# Minibinder variants against an Oceanospirillales thioesterase

The target is a thioesterase superfamily protein from Oceanospirillales.

Target sequence: MKKLDESNPEPRGELQLRVMARPADANPNGDISGGWLVTQMDTAASIVANRLSNGRTATMAIGDMSFVRPIKVGSVVCCYTHVISMGRSSVRIMVEVWSRMPEDEERQKVTEAEFVYVAIDDNRRIRSLEPRAPLVAAK

Starting binder sequence: SSDSDGVTVEGEVERLDPNKFSIEIVLVTPFETFILRIKSITFENLPPTSVFYFAFNLDGFTLSVDLTIDGDDASVTVTATDNDDAN

Co-folded model of the target and the binder:
């Protein structure tokens, strides 16, 4: 059968977080909640945002997301990120969540959402992402 | 909603569709007002009674969010914990 290159496309972006869903993360019915996933996605994107800002950031907005596929205990959850855009003080990052459940042969995309972060200083005030102009950028 | 020592946090939830929700969290500190907006979250096969827990870092606080769904009702409770406050 086909299916190697076309029917299950690869995650877009860089892997930031790889974690196994544990029993402690599940509700009493054994299902991993969407809230846990949102927390993982925020963690993954914040790593990138903090790096790009050379400092602290705060989560400012999260776009549309859907939790279509349930995640079971024992699944390996991977969050991939790619930068969509950067503004004066903000970074917009797409987060893709992919997982492989214990009984599945192939990983599948679980959800995705845009996360927006704003750079902040040590006094928790919004600051510019561009701490100074490069000396050679215009020369 | 909660507050302490000049810090307040409020959360609101709007049900856009039977299984789709918008959440807004406002954190007010002595220095800044921060607004976290989740445009929409959609849950396929949503049980009539559900609780979802979210945790976010916002300006050195951990915002713990409980979304409670009970039939047609939806509510959100938000608490803020200062990450630097070890007591």
């Amino acid at each position: 059968m086909k299916k190697l290159d076309e029917s299950n496309p690869e995650p877009r972006g860089e892997l930031q977080l790889r974690v196994m869903a544990r029993p402690a993360d599940a509700n009493p019915n054994g299902d991993i909640s969407g809230g846990w996933l949102v927390t993982q996605m925020d963690t993954a994107a914040s790593i990138v945002a903090n790096r790009l800002s050379n400092g602290r950031t705060a989560t400012m907005a999260i776009g549309d997301m859907s939790f279509v596929r349930p995640i079971k205990v024992g699944s390996v959850v991977c969050c991939y990120t790619h930068v969509i855009s950067m503004g004066r003080s903000s970074v917009r990052i797409m987060v893709e969540v992919w997982s492989r459940m214990p009984e599945d042969e192939e990983r599948q995309k679980v959800t995705e959402a845009e996360f927006v972060y704003v750079a902040i200083d040590d006094n928790r005030r919004i600051r510019s992402l561009e701490p100074r102009a490069p000396l050679v950028a215009a020369k | 909603s909660s507050d302490s020592d000049g810090v307040t946090v409020e959360g609101e939830v709007e049900r856009l569709d039977p299984n789709k929700f918008s959440i807004e969290i406002v954190l007010v500190t002595p220095f800044e007002t921060f607004i976290l907006r989740i445009k929409s979250i959609t849950f396929e096969n949503l049980p009539p009674t559900s609780v979802f827990y979210f945790a976010f870092n916002l300006d050195g606080f951990t915002l713990s969010v409980d979304l409670t769904i009970d039939g047609d009702d939806a509510s959100v409770t938000v608490t803020a914990t200062d990450n630097d406050d070890a007591n």

All structures, and all verdicts on whether a mutation helps, harms or preserves binding, are computed rather than measured.

(1) D59G makes the starting design more likely to bind, by the model. In a binder loop, Asp59 rests against target Ile120 and forms a salt bridge with target Arg124. Glycine gives these up, but keeps the backbone hydrogen bond to Arg124 and adds others to target Arg56 and Thr57. The backbones of binder Asn57 and Gly60 also gain bonds, so a more flexible loop may fit this surface better. This mutant becomes the working design.

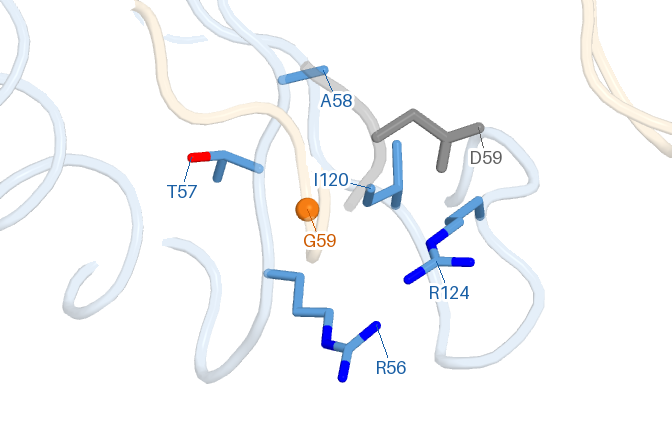
D59G beside target Arg56, Thr57 and Arg124, with the old side chain gray, the new residue orange and target residues blue. These views use one predicted model apiece and draw its polar contacts as dashes; a bond that most other predictions lack is treated as absent in the text.

(2) With I38L and F56E, predicted binding is far less likely, and neither is kept. Binder position 38 touches target Ile62 either way. Binder Phe56 lies against target Val38, Asp42 and Ile62, whereas glutamate loses the hydrophobic contacts and brings a negative charge close to Asp42. That seems the likelier cause, though it is not tested alone. Binder Lys39 and Ser40 also lose their hold on target Asp64.

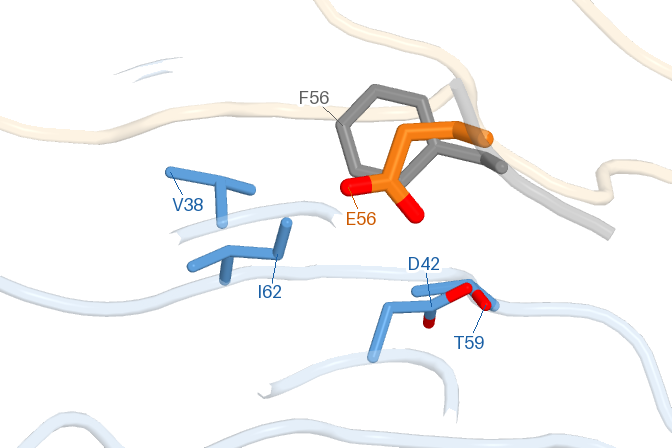
F56E with target Val38, Asp42 and Ile62.

(3) L58V raises the modelled likelihood of binding and joins the working design. Both side chains meet target Ala58 from a binder strand. Neighboring binder Asn57 gains a backbone-to-backbone hydrogen bond with target Thr59, while binder Gly59 and Gly60 lose bonds to target Arg56 and Arg124, respectively. Valine's preference for strands may steady the pairing enough to outweigh those losses.

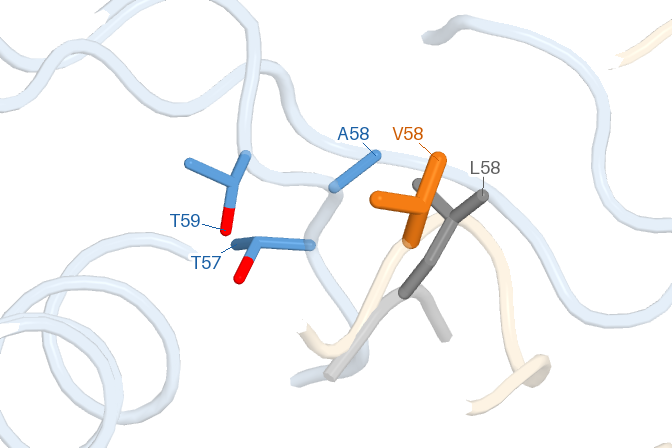
L58V with target Thr57, Ala58 and Thr59.

(4) The K39H and D84Y mutant is less likely to bind, by the model, and is set aside. At binder position 39, a salt bridge with target Asp64 becomes a hydrogen bond. Binder Asp84 pairs with target Arg56 and Arg124, while tyrosine only leans on Arg56. Removing an acid beside these arginines is a plausible cost, but the mutations' effects are not separated.

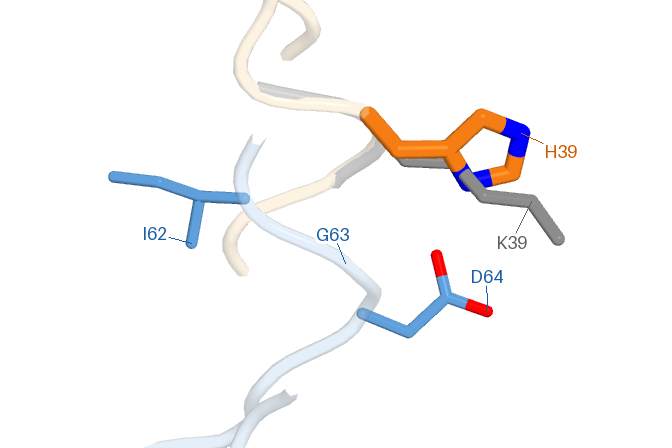
K39H with target Ile62, Gly63 and Asp64.

(5) R37V with F54Q leaves the binder much less likely to bind in the prediction, so the working design stands. Binder position 37 loses its backbone hydrogen bond with target Met60. Binder Gln54 still touches target Gly35 but not Val38, and binder Phe43 parts from target Phe67. Weaker strand pairing, a polar amide against the target helix, or both could be responsible.

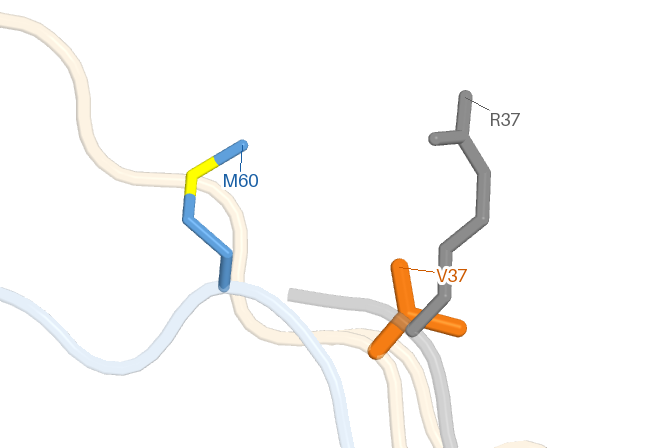
R37V with target Met60.

(6) The model rates G60N far less likely to bind, and it is dropped. In its loop, binder Gly60 only grazes target Arg56, Ile120 and Arg124, whereas asparagine sits against Arg124. The contacts do not explain the loss; the loop may need a backbone shape that glycine adopts more easily.

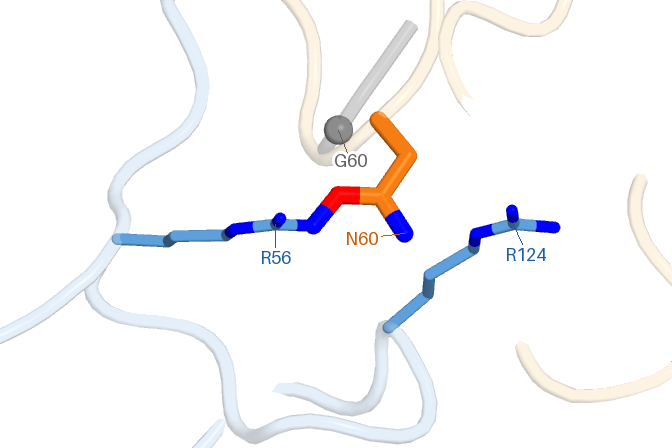
G60N with target Arg56 and Arg124.

(7) F43V lowers the predicted chance of binding and is not carried forward. Binder Phe43 reaches from a loop to target Phe67, which the shorter valine hardly meets. This hydrophobic contact appears to need a larger side chain.

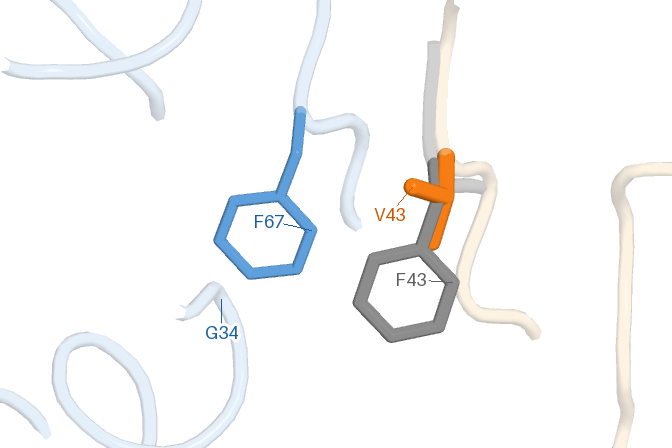
F43V with target Gly34 and Phe67.

(8) Together, F31V and F52E make binding more likely, by the model, and both enter the working design. Binder Val31 keeps its loop's contact with target Arg125 and adds Arg124. Binder Phe52 only skims the target, but glutamate hydrogen-bonds to the backbone of target Gly34 and Gly35. These begin a helix, where exposed amide groups generally welcome a carboxylate. Either mutation may supply the gain, which comes despite binder Glu44 loosening from target Phe67 and Val68.

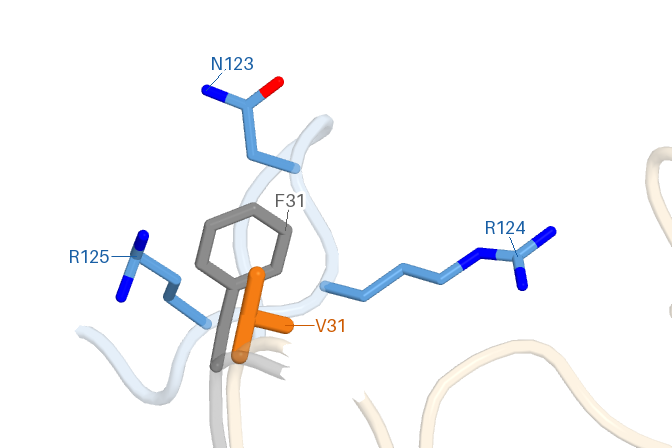
F31V with target Asn123, Arg124 and Arg125.

(9) R37W plus D82W is predicted to be much less likely to bind, and both are discarded. Binder Trp37 preserves the backbone bonds with target Met60 and Ile62. At binder strand position 82, a salt bridge with target Arg124 gives way to simple packing, and binder Phe34 loses touch with target Ile126. The lost charge pair may matter, as may the bulk of either tryptophan or the removal of binder Arg37.

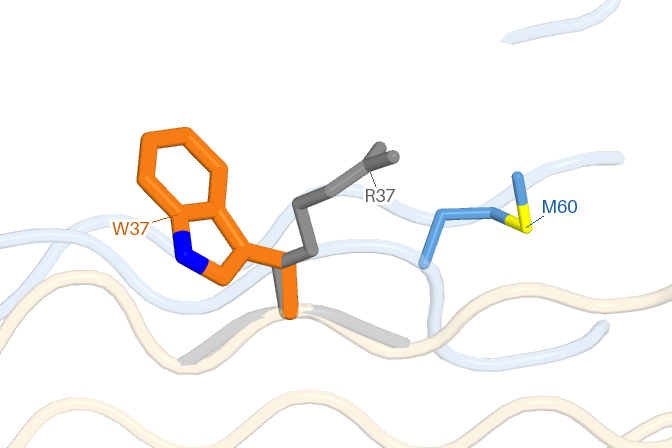
R37W with target Met60.

(10) E44L and F54M yield a mutant more likely to bind, by the model, and it becomes the working design. Binder Glu44 makes little contact, whereas leucine settles against target Phe67, Arg69 and Pro70, a loop surface that seems to suit a nonpolar side chain. Binder Met54 keeps target Gly35 and loses Val38, as glutamine did, but remains hydrophobic. Binder Glu52 gains a hydrogen bond to target Ser33, and binder Tyr53 a backbone bond with target Trp36. Each mutation's share is unknown.

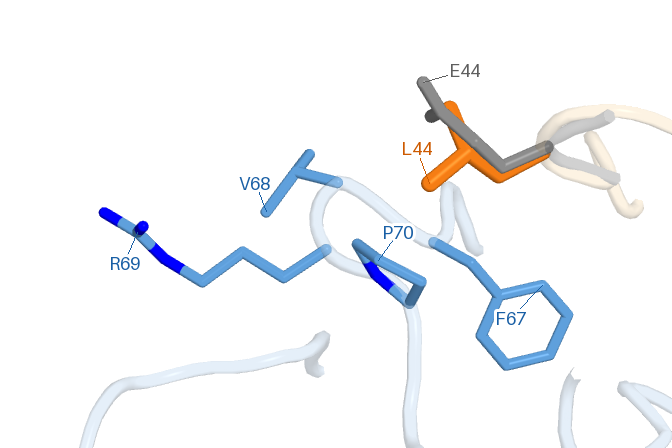
E44L with target Phe67, Arg69 and Pro70.

(11) With F34L and F61W, the modelled chance of binding is about the same, and neither is adopted. Binder Leu34 retains target Ile120 and Ile126 but not Ala58, which binder Val58 now touches. Either ring at binder position 61 lies against target Arg124. The hydrophobic packing seems largely preserved.

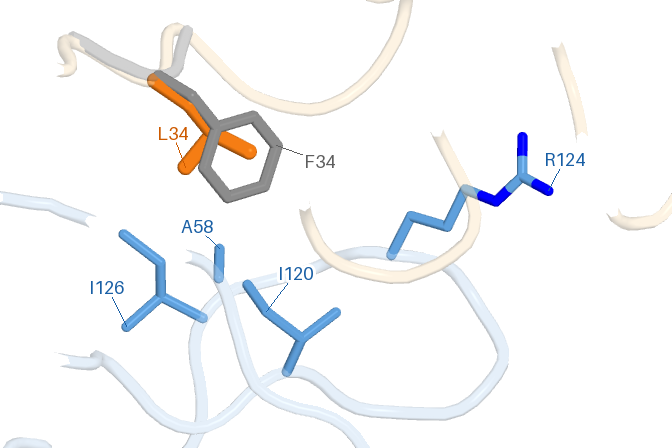
F34L with target Ala58, Ile120 and Ile126.

(12) K39L is about as likely to bind as the working design, by the model, so lysine stays. Leucine loses the salt bridge with target Asp64, yet still contacts target Gly63 and Asp64 and keeps the backbone bond with target Ile62. The charge looks dispensable, which casts suspicion on D84Y in mutant 4 without clearing the histidine.

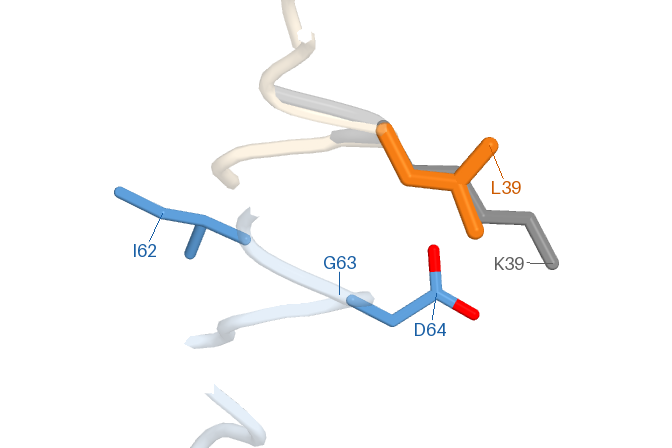
K39L with target Ile62, Gly63 and Asp64.

(13) E52D leaves the predicted likelihood of binding essentially unchanged, and glutamate is retained. The shorter acid loses hydrogen bonds to target Ser33 and Gly34 but still reaches the backbone of Gly35. A carboxylate near the start of this helix may be enough.

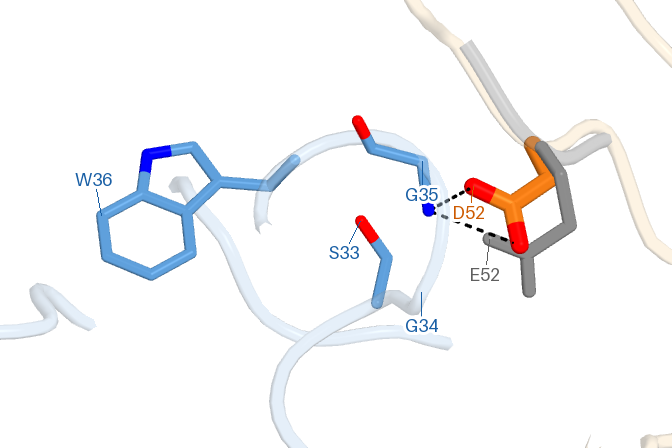
E52D with target Ser33, Gly34 and Gly35.

(14) The model finds F34W with N45H about equally likely to bind, and the pair is not kept. Binder Trp34 adds target Met60 and Val118 to the contacts phenylalanine makes. Binder His45 loses a backbone hydrogen bond to target Asn29, and binder Val31 and Glu32 shed some packing. Gains and losses may cancel, or each may matter little.

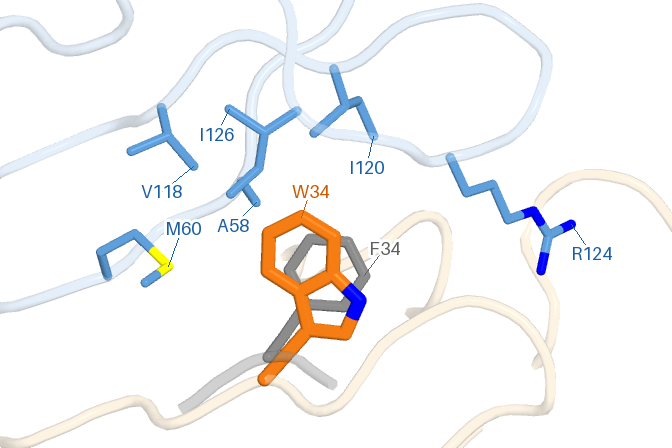
F34W with target Ala58, Met60, Val118, Ile120 and Ile126.

(15) After I41V, predicted binding is about as likely as before, and the working design keeps isoleucine. Binder Ile41 touches target Met65 and Phe67, while valine reaches only Phe67. The Met65 contact appears to contribute little.

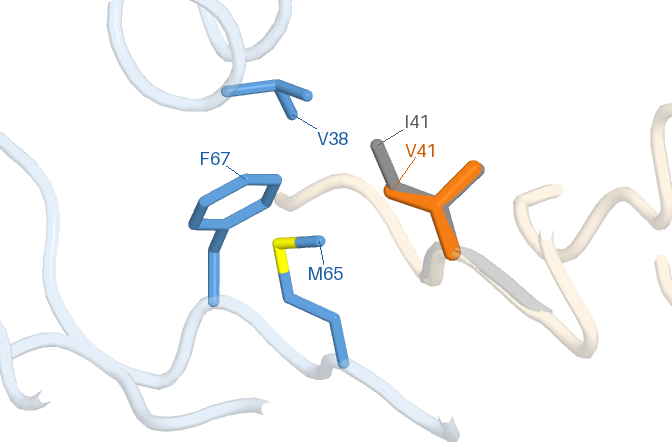
I41V with target Val38, Met65 and Phe67.

(16) I35V makes no clear difference to the modelled chance of binding and is left out. At this binder strand position, either side chain merely brushes target Met60, so there is probably little contact to lose.

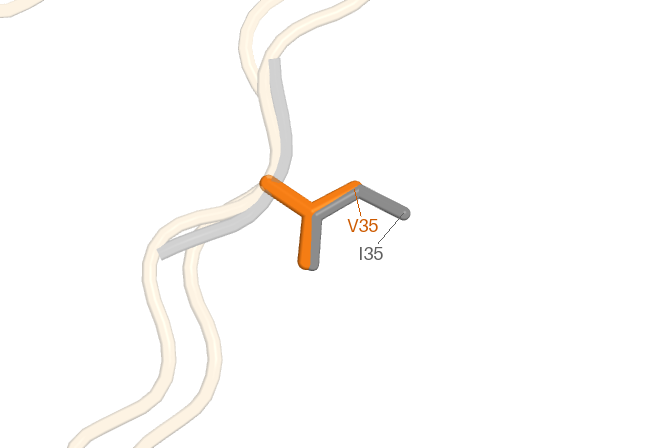
I35V, with no target residue near enough to be drawn.

The best design overall is mutant 10, which carries F31V, E44L, F52E, F54M, L58V and D59G. By the model, it is far more likely to bind than the starting design, and its interface is predicted with confidence.

Final binder sequence: SSDSDGVTVEGEVERLDPNKFSIEIVLVTPVETFILRIKSITFLNLPPTSVEYMAFNVGGFTLSVDLTIDGDDASVTVTATDNDDAN

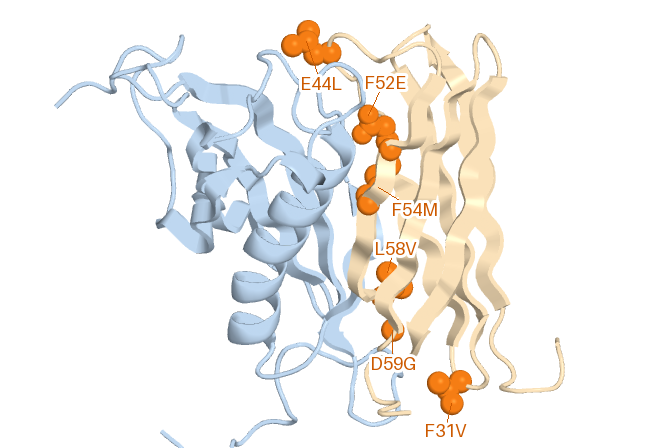
The whole final complex, with the target pale blue, the binder pale orange and side chains that differ from the start as orange spheres.

The predictions favor a binder that pairs its backbone with the target's stretch from Thr59 to Phe67, here through binder residues 37, 39, 40, 42 and 57. Hydrophobic side chains flank this pairing: binder Phe56 on target Val38 and Ile62, binder Phe43 and Leu44 around target Phe67, and binder position 34 on target Ile120 and Ile126. Valine at binder position 58 and glycines at 59 and 60 are preferred, probably for backbone shape. The favored design also places an acid at binder position 52 by the start of the target helix, and binder Asp82 and Asp84 by target Arg124, although the case for these acids rests mainly on paired mutations.

Binder positions 34, 35, 39, 41 and 61 tolerate the hydrophobic replacements tried. The predictions argue against shrinking binder Phe43 or replacing Gly60. With less certainty, they also disfavor an acid facing target Asp42, a polar residue at binder position 54, replacing binder Arg37, and trading the acids near target Arg124 for aromatic rings.